# Changing an antibody Fv against an Lrp-like regulator from Snodgrassella

The starting design is an antibody Fv set against a putative Lrp-like transcriptional regulator from Snodgrassella, possibly just one domain of it. Nothing here comes from the lab: the structures and the outcomes are all computed.

Target: MIERFTVAEHYPSEQFITIYMDNSRFAEFEQLVSSFAAVQAIYKITGDGCYFIHASFAVQELEQFLQQITLYARYKVNHSLRKVL

Starting design: VH: EVKLVESGGDLVKPGGSLKLSCAASGFTFSSYDMSWVRQTPDKRLEWVATILSGKGFTYYPDSVKGRFTISRDNAKNTLYLQMSSLKSEDTAMYYCARIDLSLLFVMDYWGQGTTVTVSS VL: DIELTQSPSSLTVTAGEKVTMSCKSSQSLYARNHDVNLLTWYQQKPGQPPKLLIYWASKRASGVPDRFTGSGSGRDFTLTISSVQAEDLAVYYCQNTYSDPETFGAGTKLELK

The two are predicted to dock like this:
């Protein structure tokens, strides 16, 4: 008798995405990002990067989002491990 | 064959309104971003509006923001420009243009244009 | 906004001559991620709409003859016609596709003697 091991989805994935613009189409980029319901916030930032995005995409949805923003930017994605506060 | 045909240009008085149309054929209209670009009598070119494919988000330069509205009807393969509060500075030939995103925002096909004249 | 300065404003040449015209940008148009310059050239013949000629500063659009060559990078761009023909009578515009608003140069008018 073979038992299957079930891996539960125990960590809802949130993403913190730093954006490095590759052009100056800022209004177009902001509008595009705002069109995704999984995007919770977008900040224009100082220091490292141009924007900081907080989002809760599903895996396939994240891939589609990232494909679209490559017209405008490079990115760095950090995935949440757990919420501390 | 990609084809874009503008219509609706007319003579209007300052403060008036006008709606331009652009009929598209020869490509999958709903998949492309579209723009309006105008050419003033001194032959200068000025971007005036863009509408994205998909959710149809729109962008305008400050010179027309609040006065012009770009829209599309994907079932009719038609792009529109609703103009209001027209000024003499809006006198121009108005072109619609298809945007090729695979070439990074390039306007690869233009229509023949329609003339808008704003004068008292 | 990015300003594009085209020079000269007009040229009068004899058929068969080599022609060079300039487009200078107030800011760099280089897109590092894609390794291209987002500068486009259009040709507008009398009574016709603008037609795509060169994209990414140096790539000819489909159907554009080999005599048209785009070059340059960053802020400084050149369009060259190696041997001008009668059908090349037009105004040539450069366009910034790097930023919103997209902006156009004032054009260079090419006339034949």
């Amino acid at each position: 008798m073979i038992e299957r091991f079930t891996v539960a989805e125990h960590y809802p994935s949130e993403q913190f995405i730093t954006i490095y613009m590759d052009n100056s189409r800022f209004a177009e980029f902001e509008q595009l990002v705002s069109s995704f319901a999984a995007v919770q916030a977008i900040y224009k930032i100082t220091g490292d990067g141009c924007y900081f995005i907080h989002a809760s995409f599903a895996v396939q949805e994240l891939e589609q989002f990232l494909q679209q923003i490559t017209l405008y930017a490079r990115y760095k994605v950090n995935h949440s491990l757990r919420k501390v506060l | 064959e990609v084809k874009l045909v503008e219509s609706g240009g007319d003579l209007v008085k300052p403060g008036g309104s006008l709606k331009l149309s652009c009929a598209a054929s020869g490509f999958t209209f709903s998949s492309y971003d579209m723009s309006w670009v105008r050419q003033t009598p001194d032959k200068r070119l000025e971007w005036v509006a863009t509408i994205l494919s998909g959710k149809g988000f729109t962008y305008y330069p400050d010179s027309v923001k609040g006065r012009f509205t770009i829209s599309r009807d994907n079932a009719k393969n038609t792009l529109y420009l609703q103009m209001s509060s027209l000024k003499s500075e809006d006198t121009a030939m108005y072109y619609c243009a298809r945007i090729d995103l695979s070439l990074l925002f390039v306007m690869d096909y233009w229509g023949q244009g329609t003339t808008v004249t704003v004068s008292s | 906004d990015i300003e594009l300065t085209q020079s000269p404003s007009s040229l009068t040449v004899t058929a068969g001559e080599k022609v060079t015209m300039s487009c200078k940008s107030s800011q760099s148009l280089y897109a590092r991620n894609h390794d291209v310059n987002l500068l486009t050239w259009y040709q507008q013949k009398p009574g016709q709409p603008p037609k795509l000629l060169i994209y990414w500063a140096s790539k000819r659009a489909s159907g554009v003859p080999d005599r048209f060559t785009g070059s340059g990078s960053g802020r400084d761009f050149t369009l060259t016609i190696s041997s001008v023909q009668a059908e090349d009578l037009a105004v040539y515009y450069c366009q910034n596709t790097y930023s919103d608003p997209e902006t156009f140069g004032a054009g260079t008018k090419l006339e034949l003697k």

H: marks heavy-chain residues, L: marks light-chain residues, and target residues have no prefix. Numbering is sequential along each chain.

The light chain meets the target's loop from D22 to R25 and the start of the following helix, with CDR-L1 also reaching R74 on a strand. CDR-H2 lies along that helix at E28, Q31 and S35, while CDR-H3 rests against R25 and against L71 and Y72 on another helix. Each trial alters the current lead, initially this design, and is judged against it.

1. Does K to G at position H:55 help or harm predicted binding? It harms it. This CDR-H2 lysine hydrogen-bonds to the backbone of S35, and with glycine the binder has no dependable placement. Losing that bond or loosening the loop could be responsible. The lysine stays.

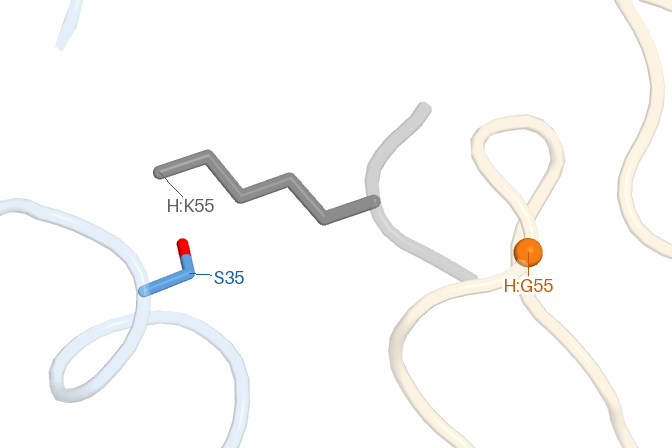
K to G at H:55 near S35, laid onto the earlier design's pose, with the old side chain gray, the new one orange and target residues blue. The close-ups each come from a single predicted structure, whose polar contacts are dashed; the text counts only contacts that most of the models share.

2. Is D to N at position L:100 expected to hurt binding? No, it is essentially neutral. The CDR-L3 aspartate lies against R25 and hydrogen-bonds to the backbone of F26, A27 and E28, close to E28's negative charge. Asparagine only grazes R25 and E28, while H:Y59 gains a hydrogen bond to Q31. Relief from charge repulsion may offset the lost bonds. The current lead keeps its aspartate.

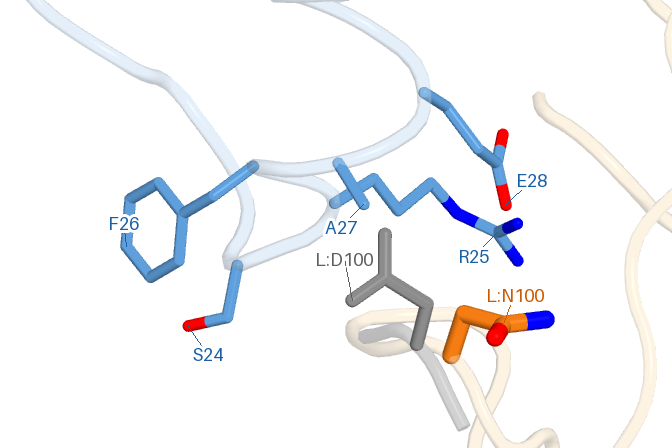
D to N at L:100, beside the target stretch from S24 to E28.

3. With L to I at position H:101 and N to D at position L:33, is predicted binding stronger or weaker? Weaker. Beforehand, H:L101 touches L71, while L:N33 sits against D22 and R74 and makes a backbone hydrogen bond to D22. The variant cannot be placed reliably. Aspartate might repel D22, or isoleucine might fit L71 poorly, but this trial cannot separate the two. Both are dropped.

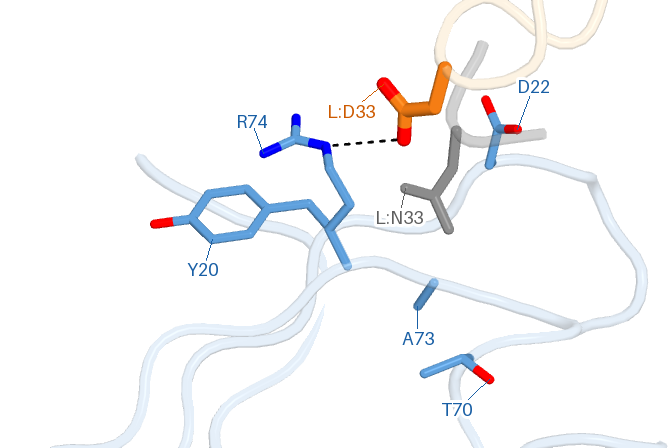
N to D at L:33, with Y20, D22, T70, A73 and R74.

4. Is S to Y at position L:99 a predicted gain, loss or wash? A large loss. The small serine nestles against S24, and with tyrosine no convincing arrangement emerges. There is probably too little room for a ring where CDR-L3 runs along the target loop, and serine remains.

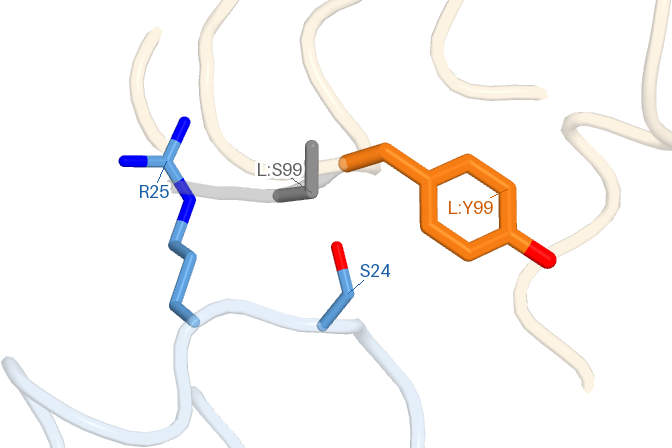
S to Y at L:99, next to S24 and R25.

5. How would F to V at position H:105 change the modelled interaction? It would weaken it greatly. The CDR-H3 phenylalanine presses against R25, L71 and Y72, whereas the valine variant's position is uncertain. Valine is hydrophobic too, but likely too short to span those residues. The change is discarded.

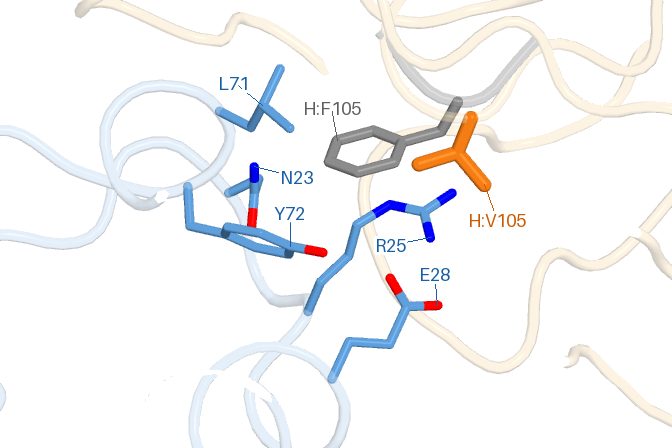
F to V at H:105, laid onto the earlier design's pose, among N23, R25, E28, L71 and Y72.

6. Is F to W at position H:105 predicted to be better, worse or a tie? Better. Tryptophan meets the same R25, L71 and Y72. Its broader ring plausibly covers more of the leucine and tyrosine and offers arginine a larger aromatic face. This becomes the current lead.

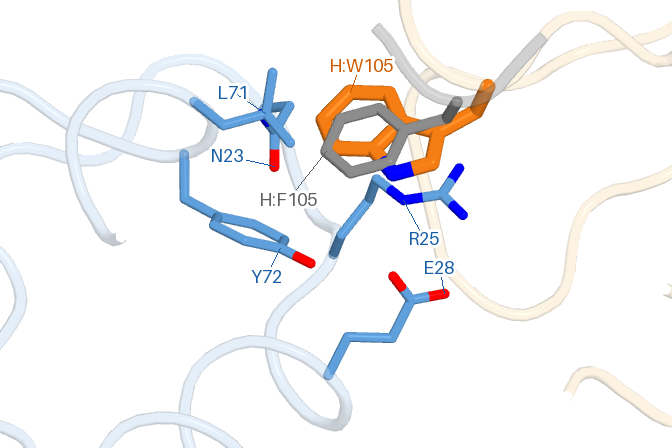
F to W at H:105, among N23, R25, E28, L71 and Y72.

7. Does Y to F at position L:98 help or harm predicted binding? Neither, really. Both rings lie against N23 and S24, and the backbone-to-backbone hydrogen bond with S24 persists. The hydroxyl seems to contribute little. The current lead retains tyrosine.

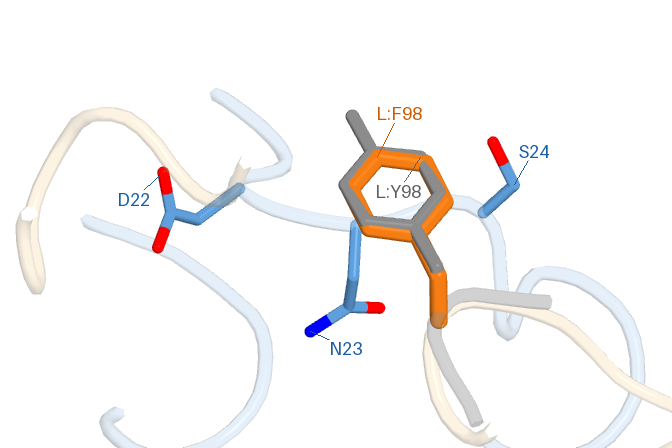
Y to F at L:98, alongside D22, N23 and S24.

8. Is F to Y at position H:57 expected to hurt binding? Yes, it suffers. Tyrosine keeps phenylalanine's contact with S35 and adds a hydrogen bond to its backbone. Nearby, H:Y59 gains hydrogen bonds to R25 and E28 but stops resting on Q31. That lost packing may matter, though the contacts do not clearly explain the decline. Phenylalanine stays.

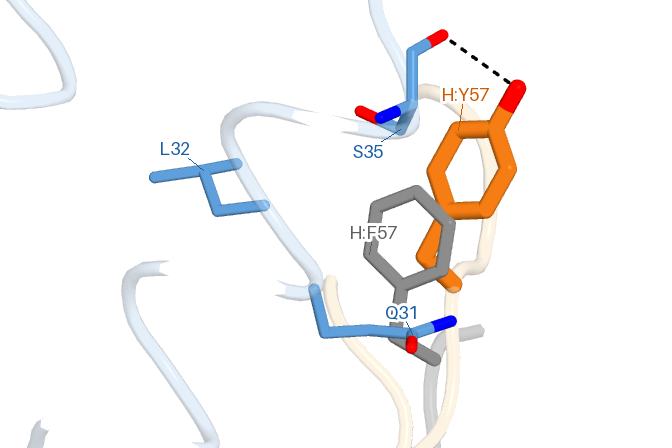
F to Y at H:57, facing Q31, L32 and S35.

9. With W to E at position H:105, is predicted binding stronger or weaker? Much weaker. Tryptophan covers R25, L71 and Y72, while glutamate leaves the binder without a trustworthy pose. An acid could in principle pair with R25, but it makes a poor partner for L71 and Y72. As with valine, the missing ring is the likely problem, and tryptophan is kept.

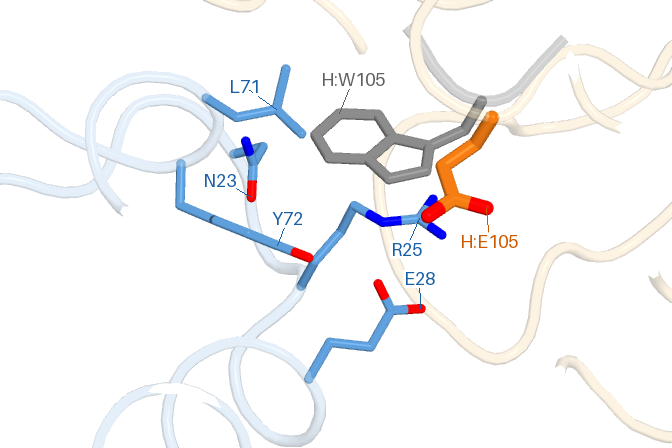
W to E at H:105, laid onto the earlier design's pose, among N23, R25, E28, L71 and Y72.

10. Are N to H at position L:33 and Y to W at position L:98 together a predicted gain, loss or wash? A large loss. Histidine keeps asparagine's other contacts with D22 and R74 but lacks the hydrogen bond it makes to R74 in the current lead. Tryptophan preserves the contacts with N23 and S24, while L:D100 loses its packing against A27. Larger side chains may crowd this region, but neither change can be blamed individually, and neither is kept.

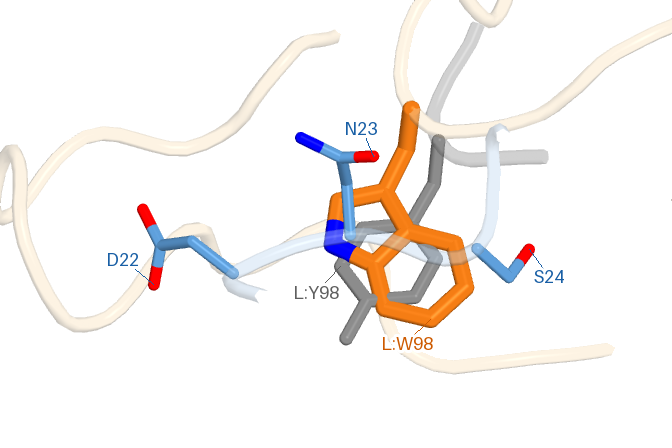
Y to W at L:98, alongside D22, N23 and S24.

11. How would G to F at position H:54 change the modelled interaction? It would strengthen it. Glycine has no consistent contact here, whereas phenylalanine reaches from CDR-H2 to F36 and Q68. The ring appears to cover a previously unused, partly hydrophobic patch. This variant takes over as the current lead.

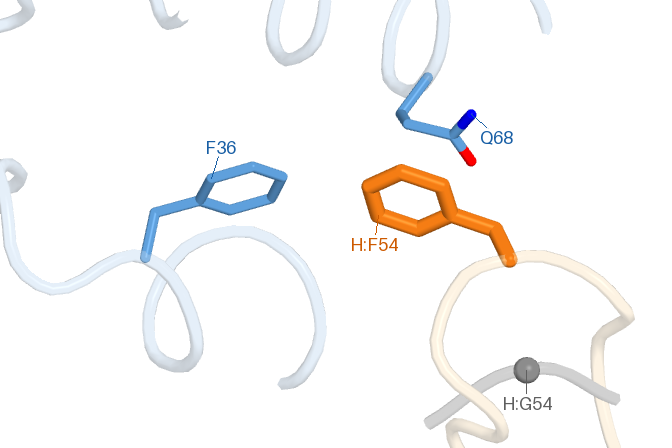
G to F at H:54, with F36 and Q68.

12. Is E to Y at position L:102 predicted to be better, worse or a tie? Far worse. The CDR-L3 glutamate lies against R25 and forms a salt bridge with it. Tyrosine still touches R25 and hydrogen-bonds to it and E28, but the charge pairing goes, and L:D100 loses its packing and hydrogen bond at A27. In this loop, the ring may disturb its neighbor's fit. The change is set aside.

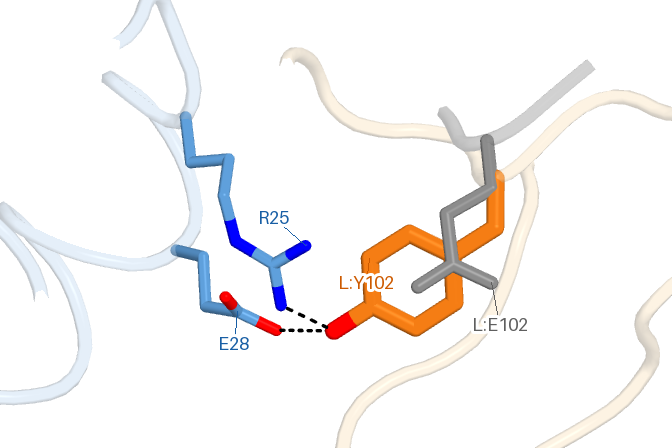
E to Y at L:102, near R25 and E28.

13. Does T to I at position L:97 help or harm predicted binding? It makes little difference. Both residues hydrogen-bond to R25 through the backbone, which probably explains the tolerance. L:H34 picks up a backbone hydrogen bond to D22 without evident benefit, and threonine stays.

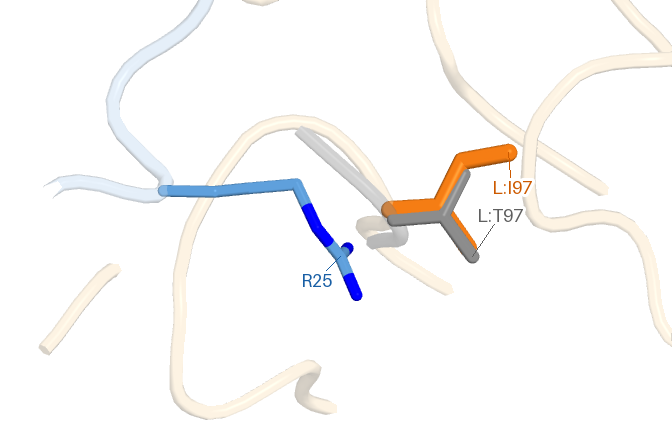
T to I at L:97, beside R25.

14. Are P to Y at position L:101 and E to Y at position L:102 together expected to hurt binding? No, they help. Neither residue at L:101 steadily touches the target, and L:Y102 replaces the R25 salt bridge with a hydrogen bond while staying against it. L:S99 trades its S24 contact for a backbone hydrogen bond to R25. H:F57 shifts from L32 to Q31, H:Y59 reaches A27, and H:T58 loses a backbone hydrogen bond to Q31. Since L:Y102 alone fares badly on the same parent, the change at L:101 makes the difference, perhaps because removing proline lets the loop accommodate the ring. Both enter the current lead.

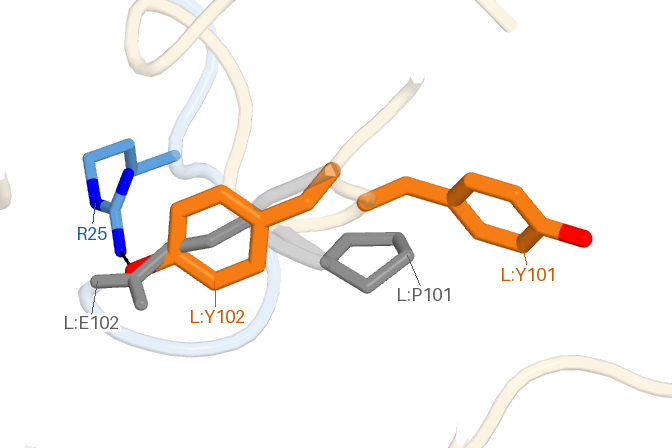
P to Y at L:101 and E to Y at L:102, with R25.

15. With F to D at position H:54 and D to N at position L:100, is predicted binding stronger or weaker? Much weaker. In the current lead, H:F54 contacts L32, F36 and Q68, while L:D100 lies against R25, A27 and E28 and bonds to the backbone of the latter two. The variant has no reliable placement. Asparagine was neutral in an earlier design, so suspicion falls on putting an acid against the hydrophobic patch, though that change is not isolated. Both are rejected.

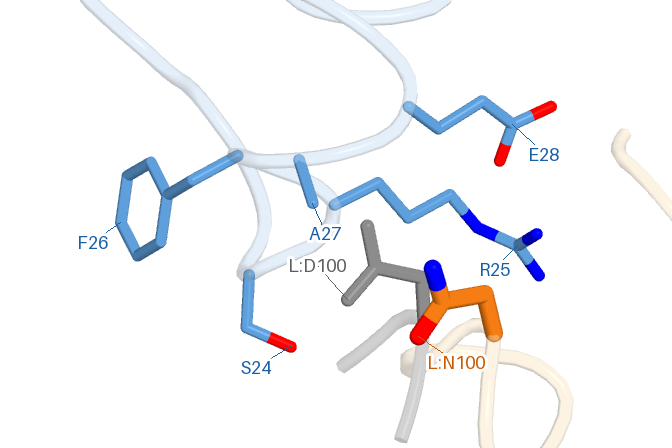
D to N at L:100, beside the target stretch from S24 to E28.

The best design overall comes from trial 14 and carries H:F54, H:W105, L:Y101 and L:Y102. It is predicted to be far better than the start, with moderate confidence in its interface.

Final design: VH: EVKLVESGGDLVKPGGSLKLSCAASGFTFSSYDMSWVRQTPDKRLEWVATILSFKGFTYYPDSVKGRFTISRDNAKNTLYLQMSSLKSEDTAMYYCARIDLSLLWVMDYWGQGTTVTVSS VL: DIELTQSPSSLTVTAGEKVTMSCKSSQSLYARNHDVNLLTWYQQKPGQPPKLLIYWASKRASGVPDRFTGSGSGRDFTLTISSVQAEDLAVYYCQNTYSDYYTFGAGTKLELK

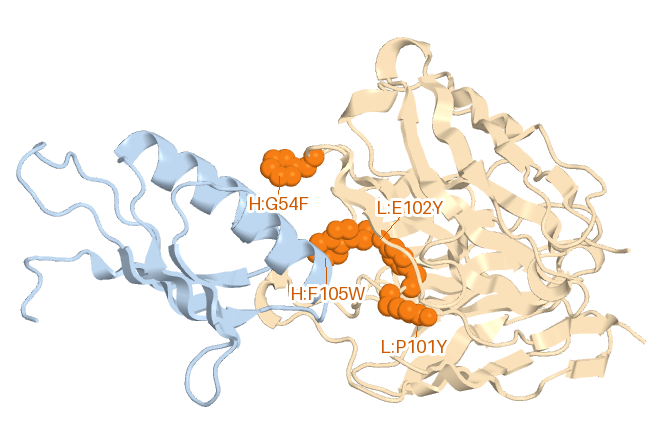
The whole final complex, with the target pale blue, the binder pale orange and side chains that differ from the start as orange spheres.

So what does this target want? The predictions favor a large aromatic at H:105 against R25, L71 and Y72, with tryptophan the best tried, and phenylalanine at H:54 against L32, F36 and Q68. Along the first of these helices, from A27 to S35, they favor keeping H:K55 and H:F57, with H:Y59 also in contact.

Around D22 to R25, they favor a close fit with backbone hydrogen bonds: a small serine at L:99, tyrosine or phenylalanine at L:98, and asparagine at L:33, though that position was only changed in pairs. L:97 tolerates isoleucine, and L:100 tolerates asparagine in the starting design. R25 suits either glutamate at L:102 or tyrosine accompanied by L:Y101.

The predictions argue against small or acidic side chains at H:105, bulk at L:99, a hydroxyl on the H:57 ring, and tyrosine at L:102 while L:P101 remains.